# Nanobody design against the transcriptional regulator NrdR

The target is NrdR from unclassified Methanomassiliicoccales.

Target sequence: MAYNKKFQSRSDKYKPTSNDTTRVPMLNLRRINEFKYDIREALDSKQMDPAVKQTLIASVIAKASRQSIVEAKQYVRESQANGMVTKEVSDSICYLLDRYTKFQSQMV

Starting nanobody, numbered sequentially along the chain: QVQLQESGGGLVQAGGSLRLSCAASGQTLSNYLMGWFRQAPGKEREFVALINWASGATYYADSVQGRFTISRDNAETTVYLQMNSLKPEDTAVYYCAARDLRDSSGGLSYPYWGQGTQVTVSS

All structures and binding changes described here are computed predictions, not experimental observations.

1. L50I+L108I ranks far lower than the starting design, which remains the current lead. In the lead, Leu50 in CDR2 rests against target Met84. Leu108 in CDR3 contacts target Met48, Val85 and Thr86, and its backbone hydrogen-bonds to that of Lys46. The variant has no reliable pose. Isoleucine branches closer to the backbone than leucine, so shape may matter at one or both sites even when hydrophobicity is preserved.

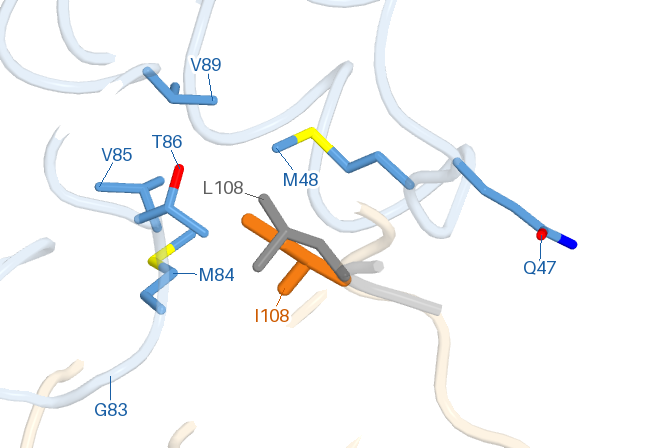
L108I beside target Met48, Val85 and Thr86, with the old side chain in gray, the new one in orange and target residues in blue. Each close-up shows one of several predicted models, with close polar atoms joined by dashes; the text counts only contacts that most of the models share.

2. A57S+Y59K is predicted to improve binding, and both CDR2 replacements enter the current lead. Ser57 lies against target Asn82, as alanine does. Tyr59 hydrogen-bonds to target Asn82 and the Glu78 backbone and touches Ser79 and Met84, whereas Lys59 runs along Tyr75, Glu78 and Ser79 and forms a salt bridge with Glu78. Binder Asn52 also gains packing against target Asn82. The new charge pair is a plausible source of the gain, although its effect is not separated from that of Ser57.

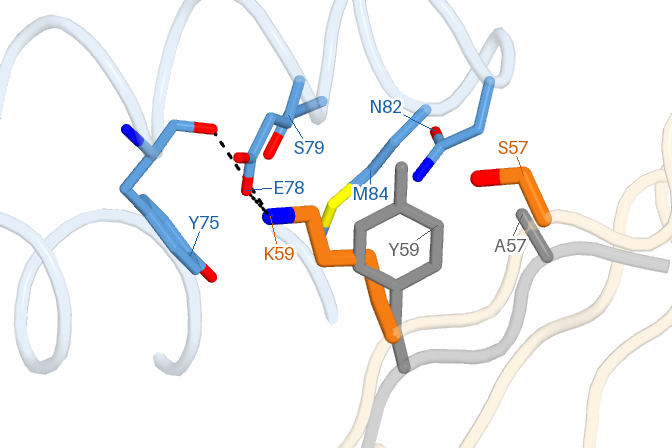
Y59K and A57S with target Tyr75, Glu78, Ser79 and Asn82.

3. W53M+G106S ranks far below the current lead. Neither tryptophan nor methionine at CDR2 position 53 holds a consistent contact with the target. In CDR3, Gly106 grazes target Gln47, while Ser106 has no stable partner. The nanobody adopts a different pose, which these sparse contacts do not explain; an effect on loop shape is possible.

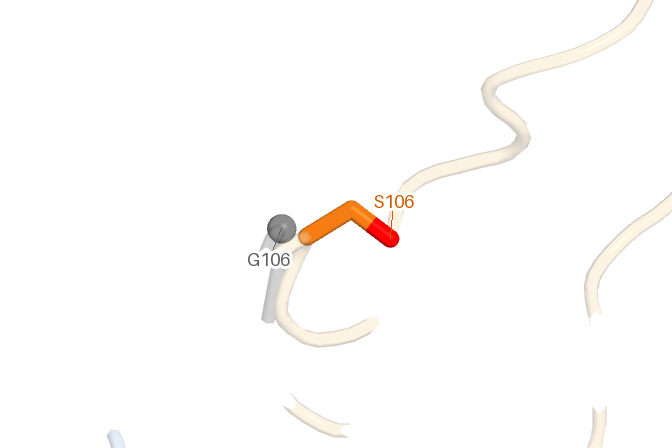
G106S, with the earlier binder overlaid on the new pose and no target residue near enough to draw.

4. N52A+L108F is predicted to impair binding severely. In the lead, CDR2 Asn52 packs against target Asn82 and hydrogen-bonds to its backbone, while Leu108 contacts target Lys46 and Met48. The variant cannot be placed with confidence. Alanine has no side-chain hydrogen-bonding group, and a rigid phenyl ring may fit poorly where leucine sits, so either replacement could be responsible.

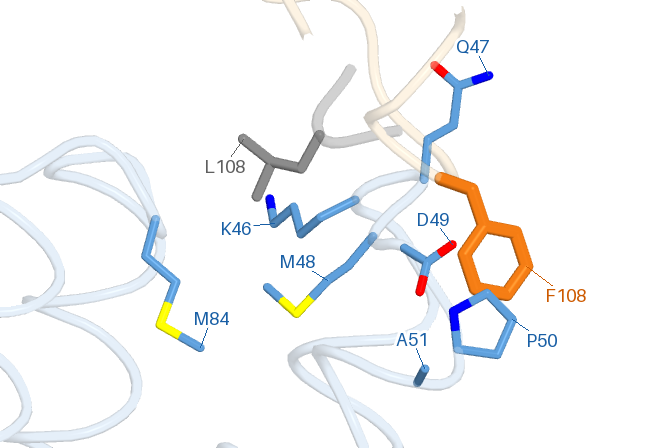
L108F overlaid on the earlier design's pose, near target Lys46, Gln47, Met48 and Asp49.

5. With T58S+L108M, the design ranks higher and becomes the current lead. CDR2 position 58 only brushes target Asn82 with either side chain. Met108 keeps leucine's contacts with target Lys46 and Met48, adds Val85, Thr86 and Val89, and makes a main-chain hydrogen bond with Gln47. Binder Ser57 gains backbone and side-chain hydrogen bonds to target Asn82, while binder Asn52 loses its packing there. The benefit could come from the flexible methionine, from an adjustment of CDR2, or from both.

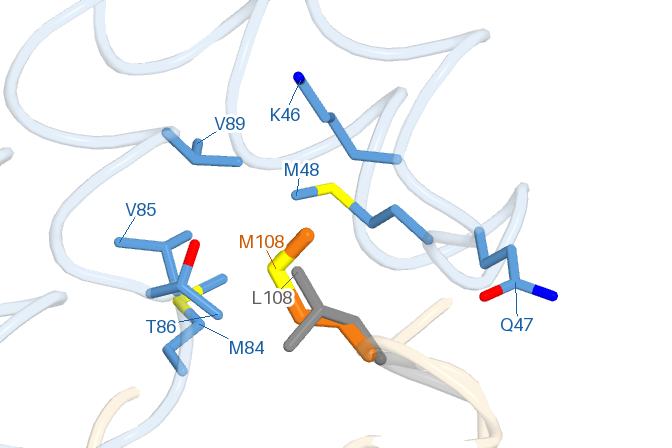
L108M among target Lys46, Met48, Val85, Thr86 and Val89.

6. K59Y+Y110W ranks much lower than the current lead. Lys59 in the lead pairs with target Glu78, and Tyr110 in CDR3 lies against target Asp49. No dependable pose emerges for the variant. Tyrosine cannot supply the positive charge, and tryptophan may be too bulky beside the aspartate, but the two effects cannot be told apart.

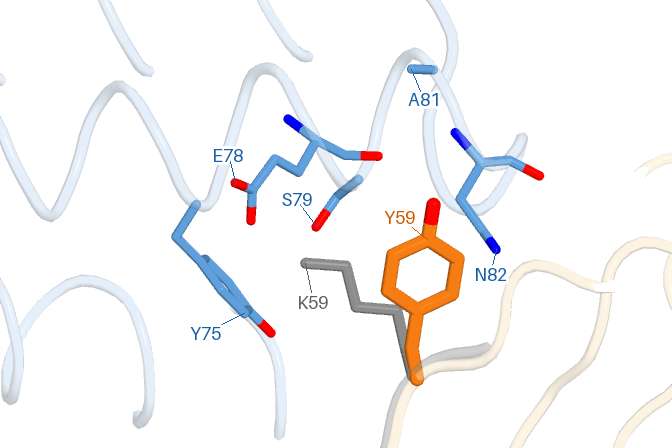
K59Y superposed on the earlier design's pose, with target Tyr75, Glu78, Ser79 and Asn82.

7. The pair L33F+L50Q is predicted to impair binding greatly. Leu33 in CDR1 lightly touches target Asn82, Gly83 and Met84, and binder Leu50 packs against that same methionine. The variant's placement is too uncertain to show new contacts. Phenylalanine may crowd this target loop, while glutamine puts a polar amide at a hydrophobic contact.

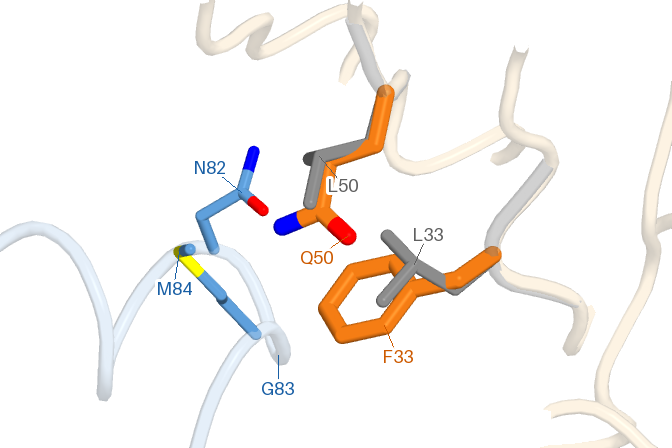
L33F and L50Q overlaid on the earlier design's pose, facing target Asn82, Gly83 and Met84.

8. M108V+S109H, in CDR3, ranks far lower. Val108 retains the backbone bond to target Gln47 and contacts with Met48 and Val85, but loses Lys46, Thr86 and Val89. His109 leans on target Gln47 without the main-chain hydrogen bond that Ser109 makes. Framework Phe37 and Phe47 lose target Asp49 and Val52, respectively, and binder Ser57 loses its backbone bond, though Leu33 gains packing on target Gly83. Short, branched valine may underfill its site and unsettle the wider interface.

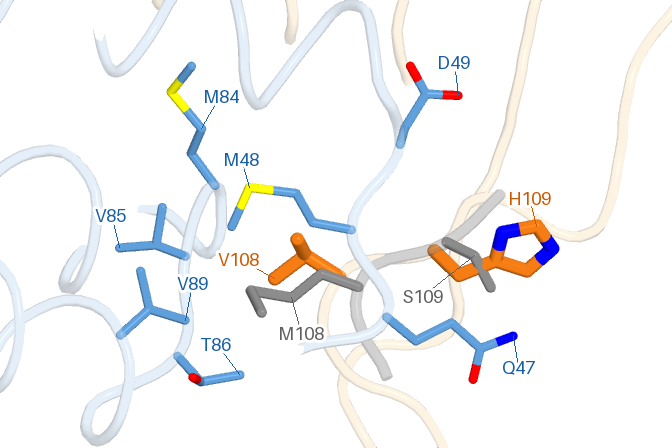
M108V and S109H with target Gln47, Met48, Val85, Thr86 and Val89.

9. For G107N+Y110N, the prediction is strongly impaired binding. In the lead's CDR3, the Gly107 backbone hydrogen-bonds to target Gln47 and Tyr110 covers target Asp49. The variant yields no trustworthy pose. Glycine may allow a turn that suits other residues less well, and asparagine at 110 lacks tyrosine's broad packing surface.

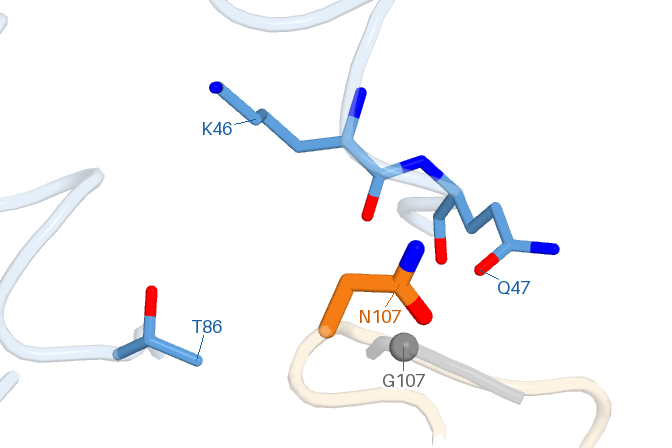
G107N placed on the earlier design's pose, near target Lys46, Gln47 and Thr86.

10. K59M+S109R ranks about level with the current lead and is not carried forward. Met59 gives up the salt bridge but packs along target Tyr75, Glu78, Ser79 and Asn82. Arg109 preserves serine's backbone bond to target Gln47 and adds packing there. Binder Phe47 gains target Met84, while binder Ser57 loses its backbone bond. A charge at 59 therefore seems dispensable in this combination, perhaps because the extra packing compensates.

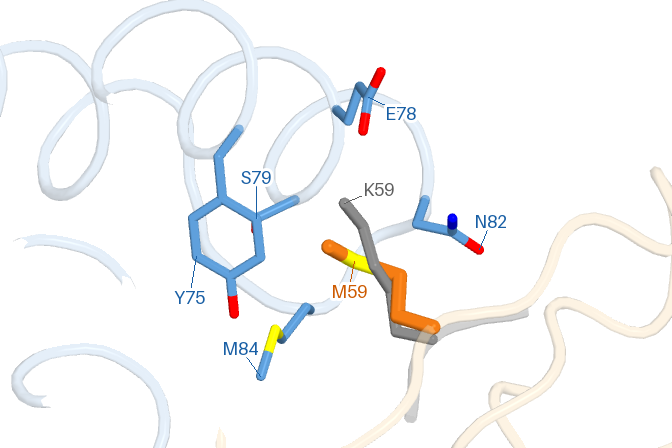
K59M alongside target Tyr75, Glu78, Ser79 and Asn82.

11. M108L+S109L leaves predicted binding essentially unchanged, and the current lead stays. Leu108 holds the backbone bond to target Gln47 and contacts Met48, Val85 and Thr86, without methionine's reach to Lys46 and Val89. Leu109 exchanges serine's backbone bond for packing on target Gln47 and Met48. Leucine appears adequate at 108 here, so methionine's extra contacts are either of modest value or offset by the new packing next door.

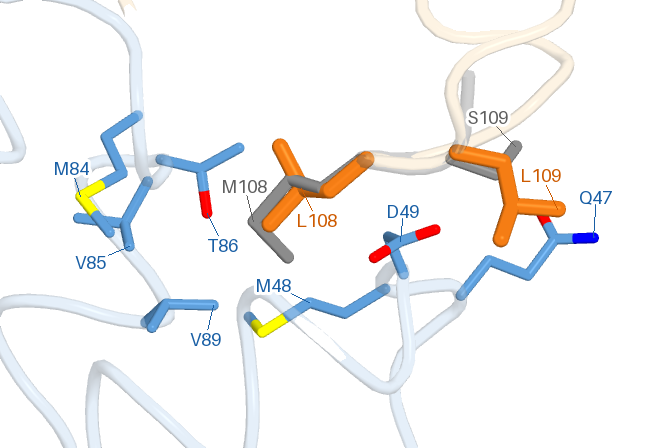
M108L and S109L beside target Gln47, Met48, Val85 and Thr86.

12. L33H+R99K ranks far beneath the current lead. Arg99 in the lead's CDR3 hydrogen-bonds to the backbone of target Gly83, in the stretch that binder Leu33 skims. The variant has no well-defined pose. Lysine keeps the charge but lacks arginine's reach and guanidinium group, which may matter for that bond. The more polar histidine at 33 could also contribute.

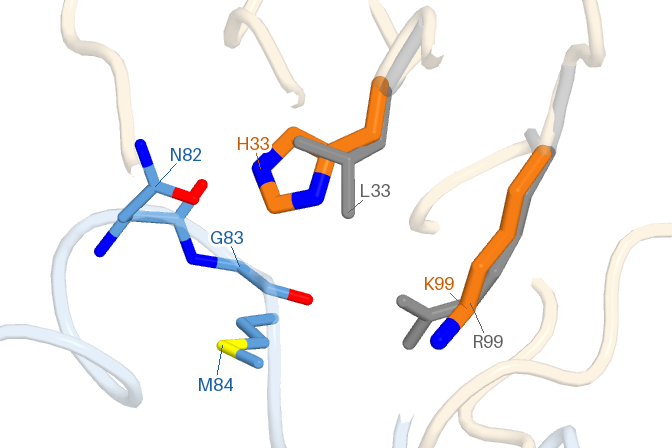
R99K and L33H superposed on the earlier design's pose, by target Asn82, Gly83 and Met84.

13. K59Q+M108R is predicted to impair binding sharply. Gln59 trades the salt bridge with target Glu78 for hydrogen bonds to Ser79 and Asn82. Arg108 makes only glancing contacts with target Gln47, Met48, Asp49 and Thr86, losing methionine's packing and backbone bond. Binder Phe37, Phe47 and Ser57 also lose contacts. A charged group probably suits the largely hydrophobic site at 108 poorly, though Gln59 may share the cost.

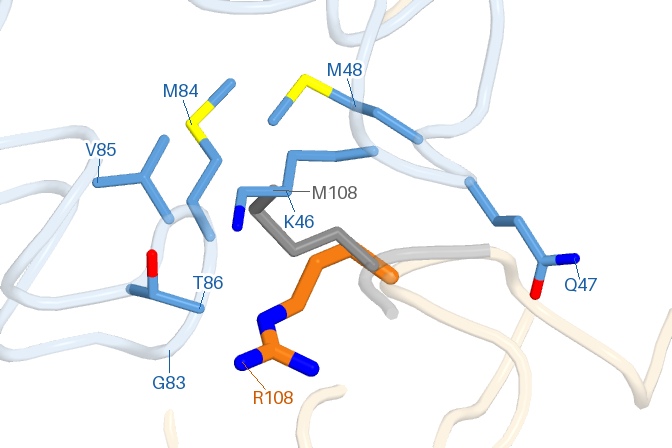
M108R with target Lys46, Gln47, Met48, Val85 and Thr86.

14. The M108V+S109K variant ranks much lower. Of methionine's target partners, Val108 keeps only Met48. Lys109 rests on target Gln47, and neither new residue makes a backbone bond to it. Binder Ser57 loses its hydrogen bonds to target Asn82 and binder Phe37 leaves target Asp49, while Leu33 gains target Gly83. Valine fares poorly beside both histidine and lysine, which points toward position 108 without isolating it.

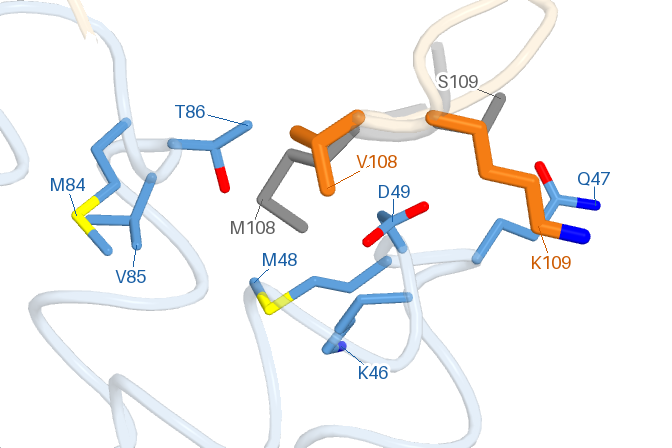
M108V and S109K near target Lys46, Gln47, Met48 and Asp49.

15. K59Y+M108L restores two starting residues and is predicted to impair binding greatly. Tyr59 hydrogen-bonds to target Tyr75 and packs on it and Met84, with no salt bridge to Glu78. Leu108 contacts target Met48 and bonds to the backbone of Lys46 instead of Gln47. Binder Ser57 no longer hydrogen-bonds to target Asn82. Since Leu108 is tolerated in variant 11, tyrosine is the likelier cause, although the residue at 109 also differs.

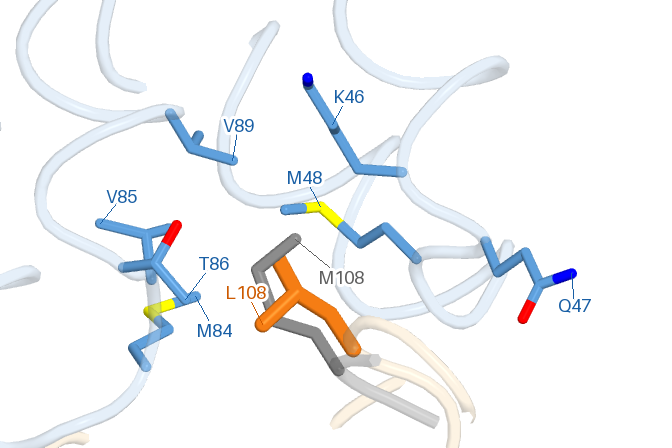
M108L among target Lys46, Gln47, Met48, Val85 and Val89.

16. L50M+G107S ranks far lower than the current lead. Met50 keeps leucine's contact with target Met84 and adds Gly83, but Ser107 loses glycine's backbone bond to target Gln47 and finds no lasting contact. The pose also changes. As in variant 9, adding a side chain at 107 may disturb CDR3, though an effect of Met50 cannot be excluded.

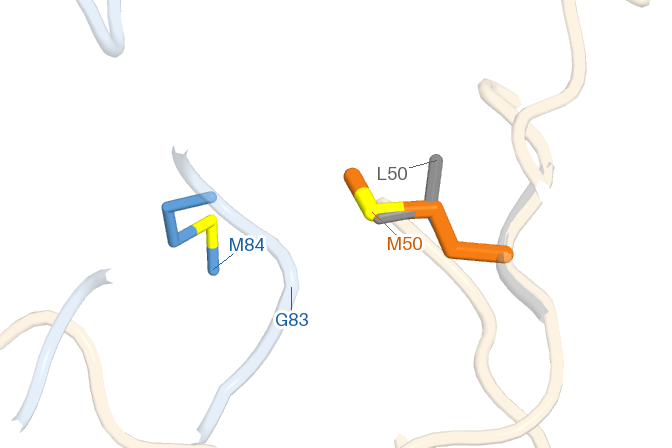
L50M with target Gly83 and Met84, the earlier binder overlaid on the new pose.

17. K59Y+M108G is predicted to impair binding severely. The replacements remove both the lysine that pairs with target Glu78 and the methionine side chain that reaches target Met48, Val85 and Val89. No reliable pose is obtained. Glycine would leave the hydrophobic site empty and may loosen CDR3, adding to any cost of tyrosine at 59.

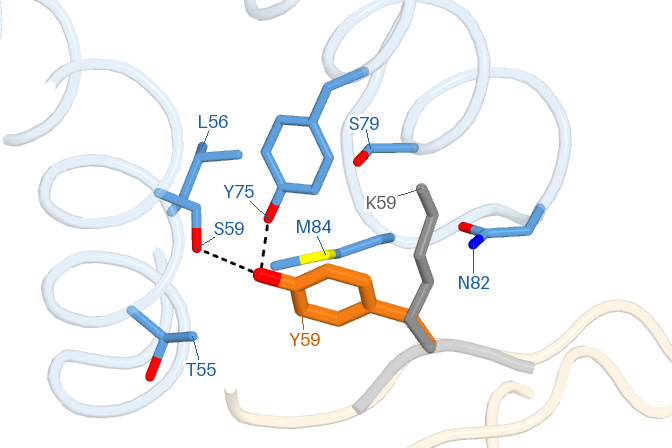
K59Y with target Thr55, Tyr75, Ser79, Asn82 and Met84.

The best design overall is variant 5, which carries A57S+T58S+Y59K+L108M. It ranks far higher than the starting nanobody, and its interface is predicted with confidence.

Final sequence: QVQLQESGGGLVQAGGSLRLSCAASGQTLSNYLMGWFRQAPGKEREFVALINWASGSSKYADSVQGRFTISRDNAETTVYLQMNSLKPEDTAVYYCAARDLRDSSGGMSYPYWGQGTQVTVSS

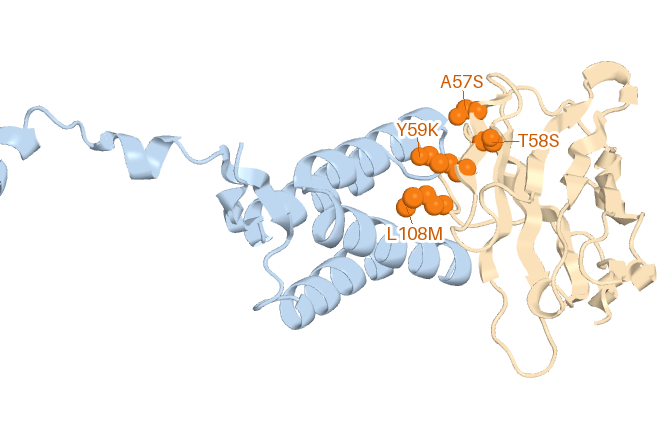
The final complex, with the target in pale blue, the binder in pale orange and side chains that differ from the start as orange spheres.

The predictions favor a long, flexible hydrophobic residue at binder position 108, facing target Met48, Val85 and Thr86. Methionine reaches furthest, and leucine can serve. At binder position 59 they favor a long, unbranched side chain along target Glu78 and Ser79: lysine adds a salt bridge, and methionine ranks similarly when paired with Arg109. Nearby, the best design has serines at 57 and 58, with Ser57 hydrogen-bonding to target Asn82. Binder position 109 accepts serine, arginine or leucine in the combinations tried.

The top-ranked designs also keep binder Leu50, Asn52, Arg99 and Leu101 against the target's Asn82 to Met84 stretch, Gly107 at target Gln47, and Tyr110 at target Asp49. Framework Phe37 and Phe47 cover target Ala51 and Val52, and framework Arg45 forms a salt bridge with target Asp49; these framework residues and Leu101 are untested.

Every variant combines two replacements, so individual penalties remain inferences. With that limit, the predictions favor avoiding beta-branched, aromatic or charged residues and glycine at binder position 108, tyrosine at 59, replacement of the CDR3 glycines, and changes to Leu33, Leu50, Asn52, Trp53, Arg99 or Tyr110, even ones that look conservative.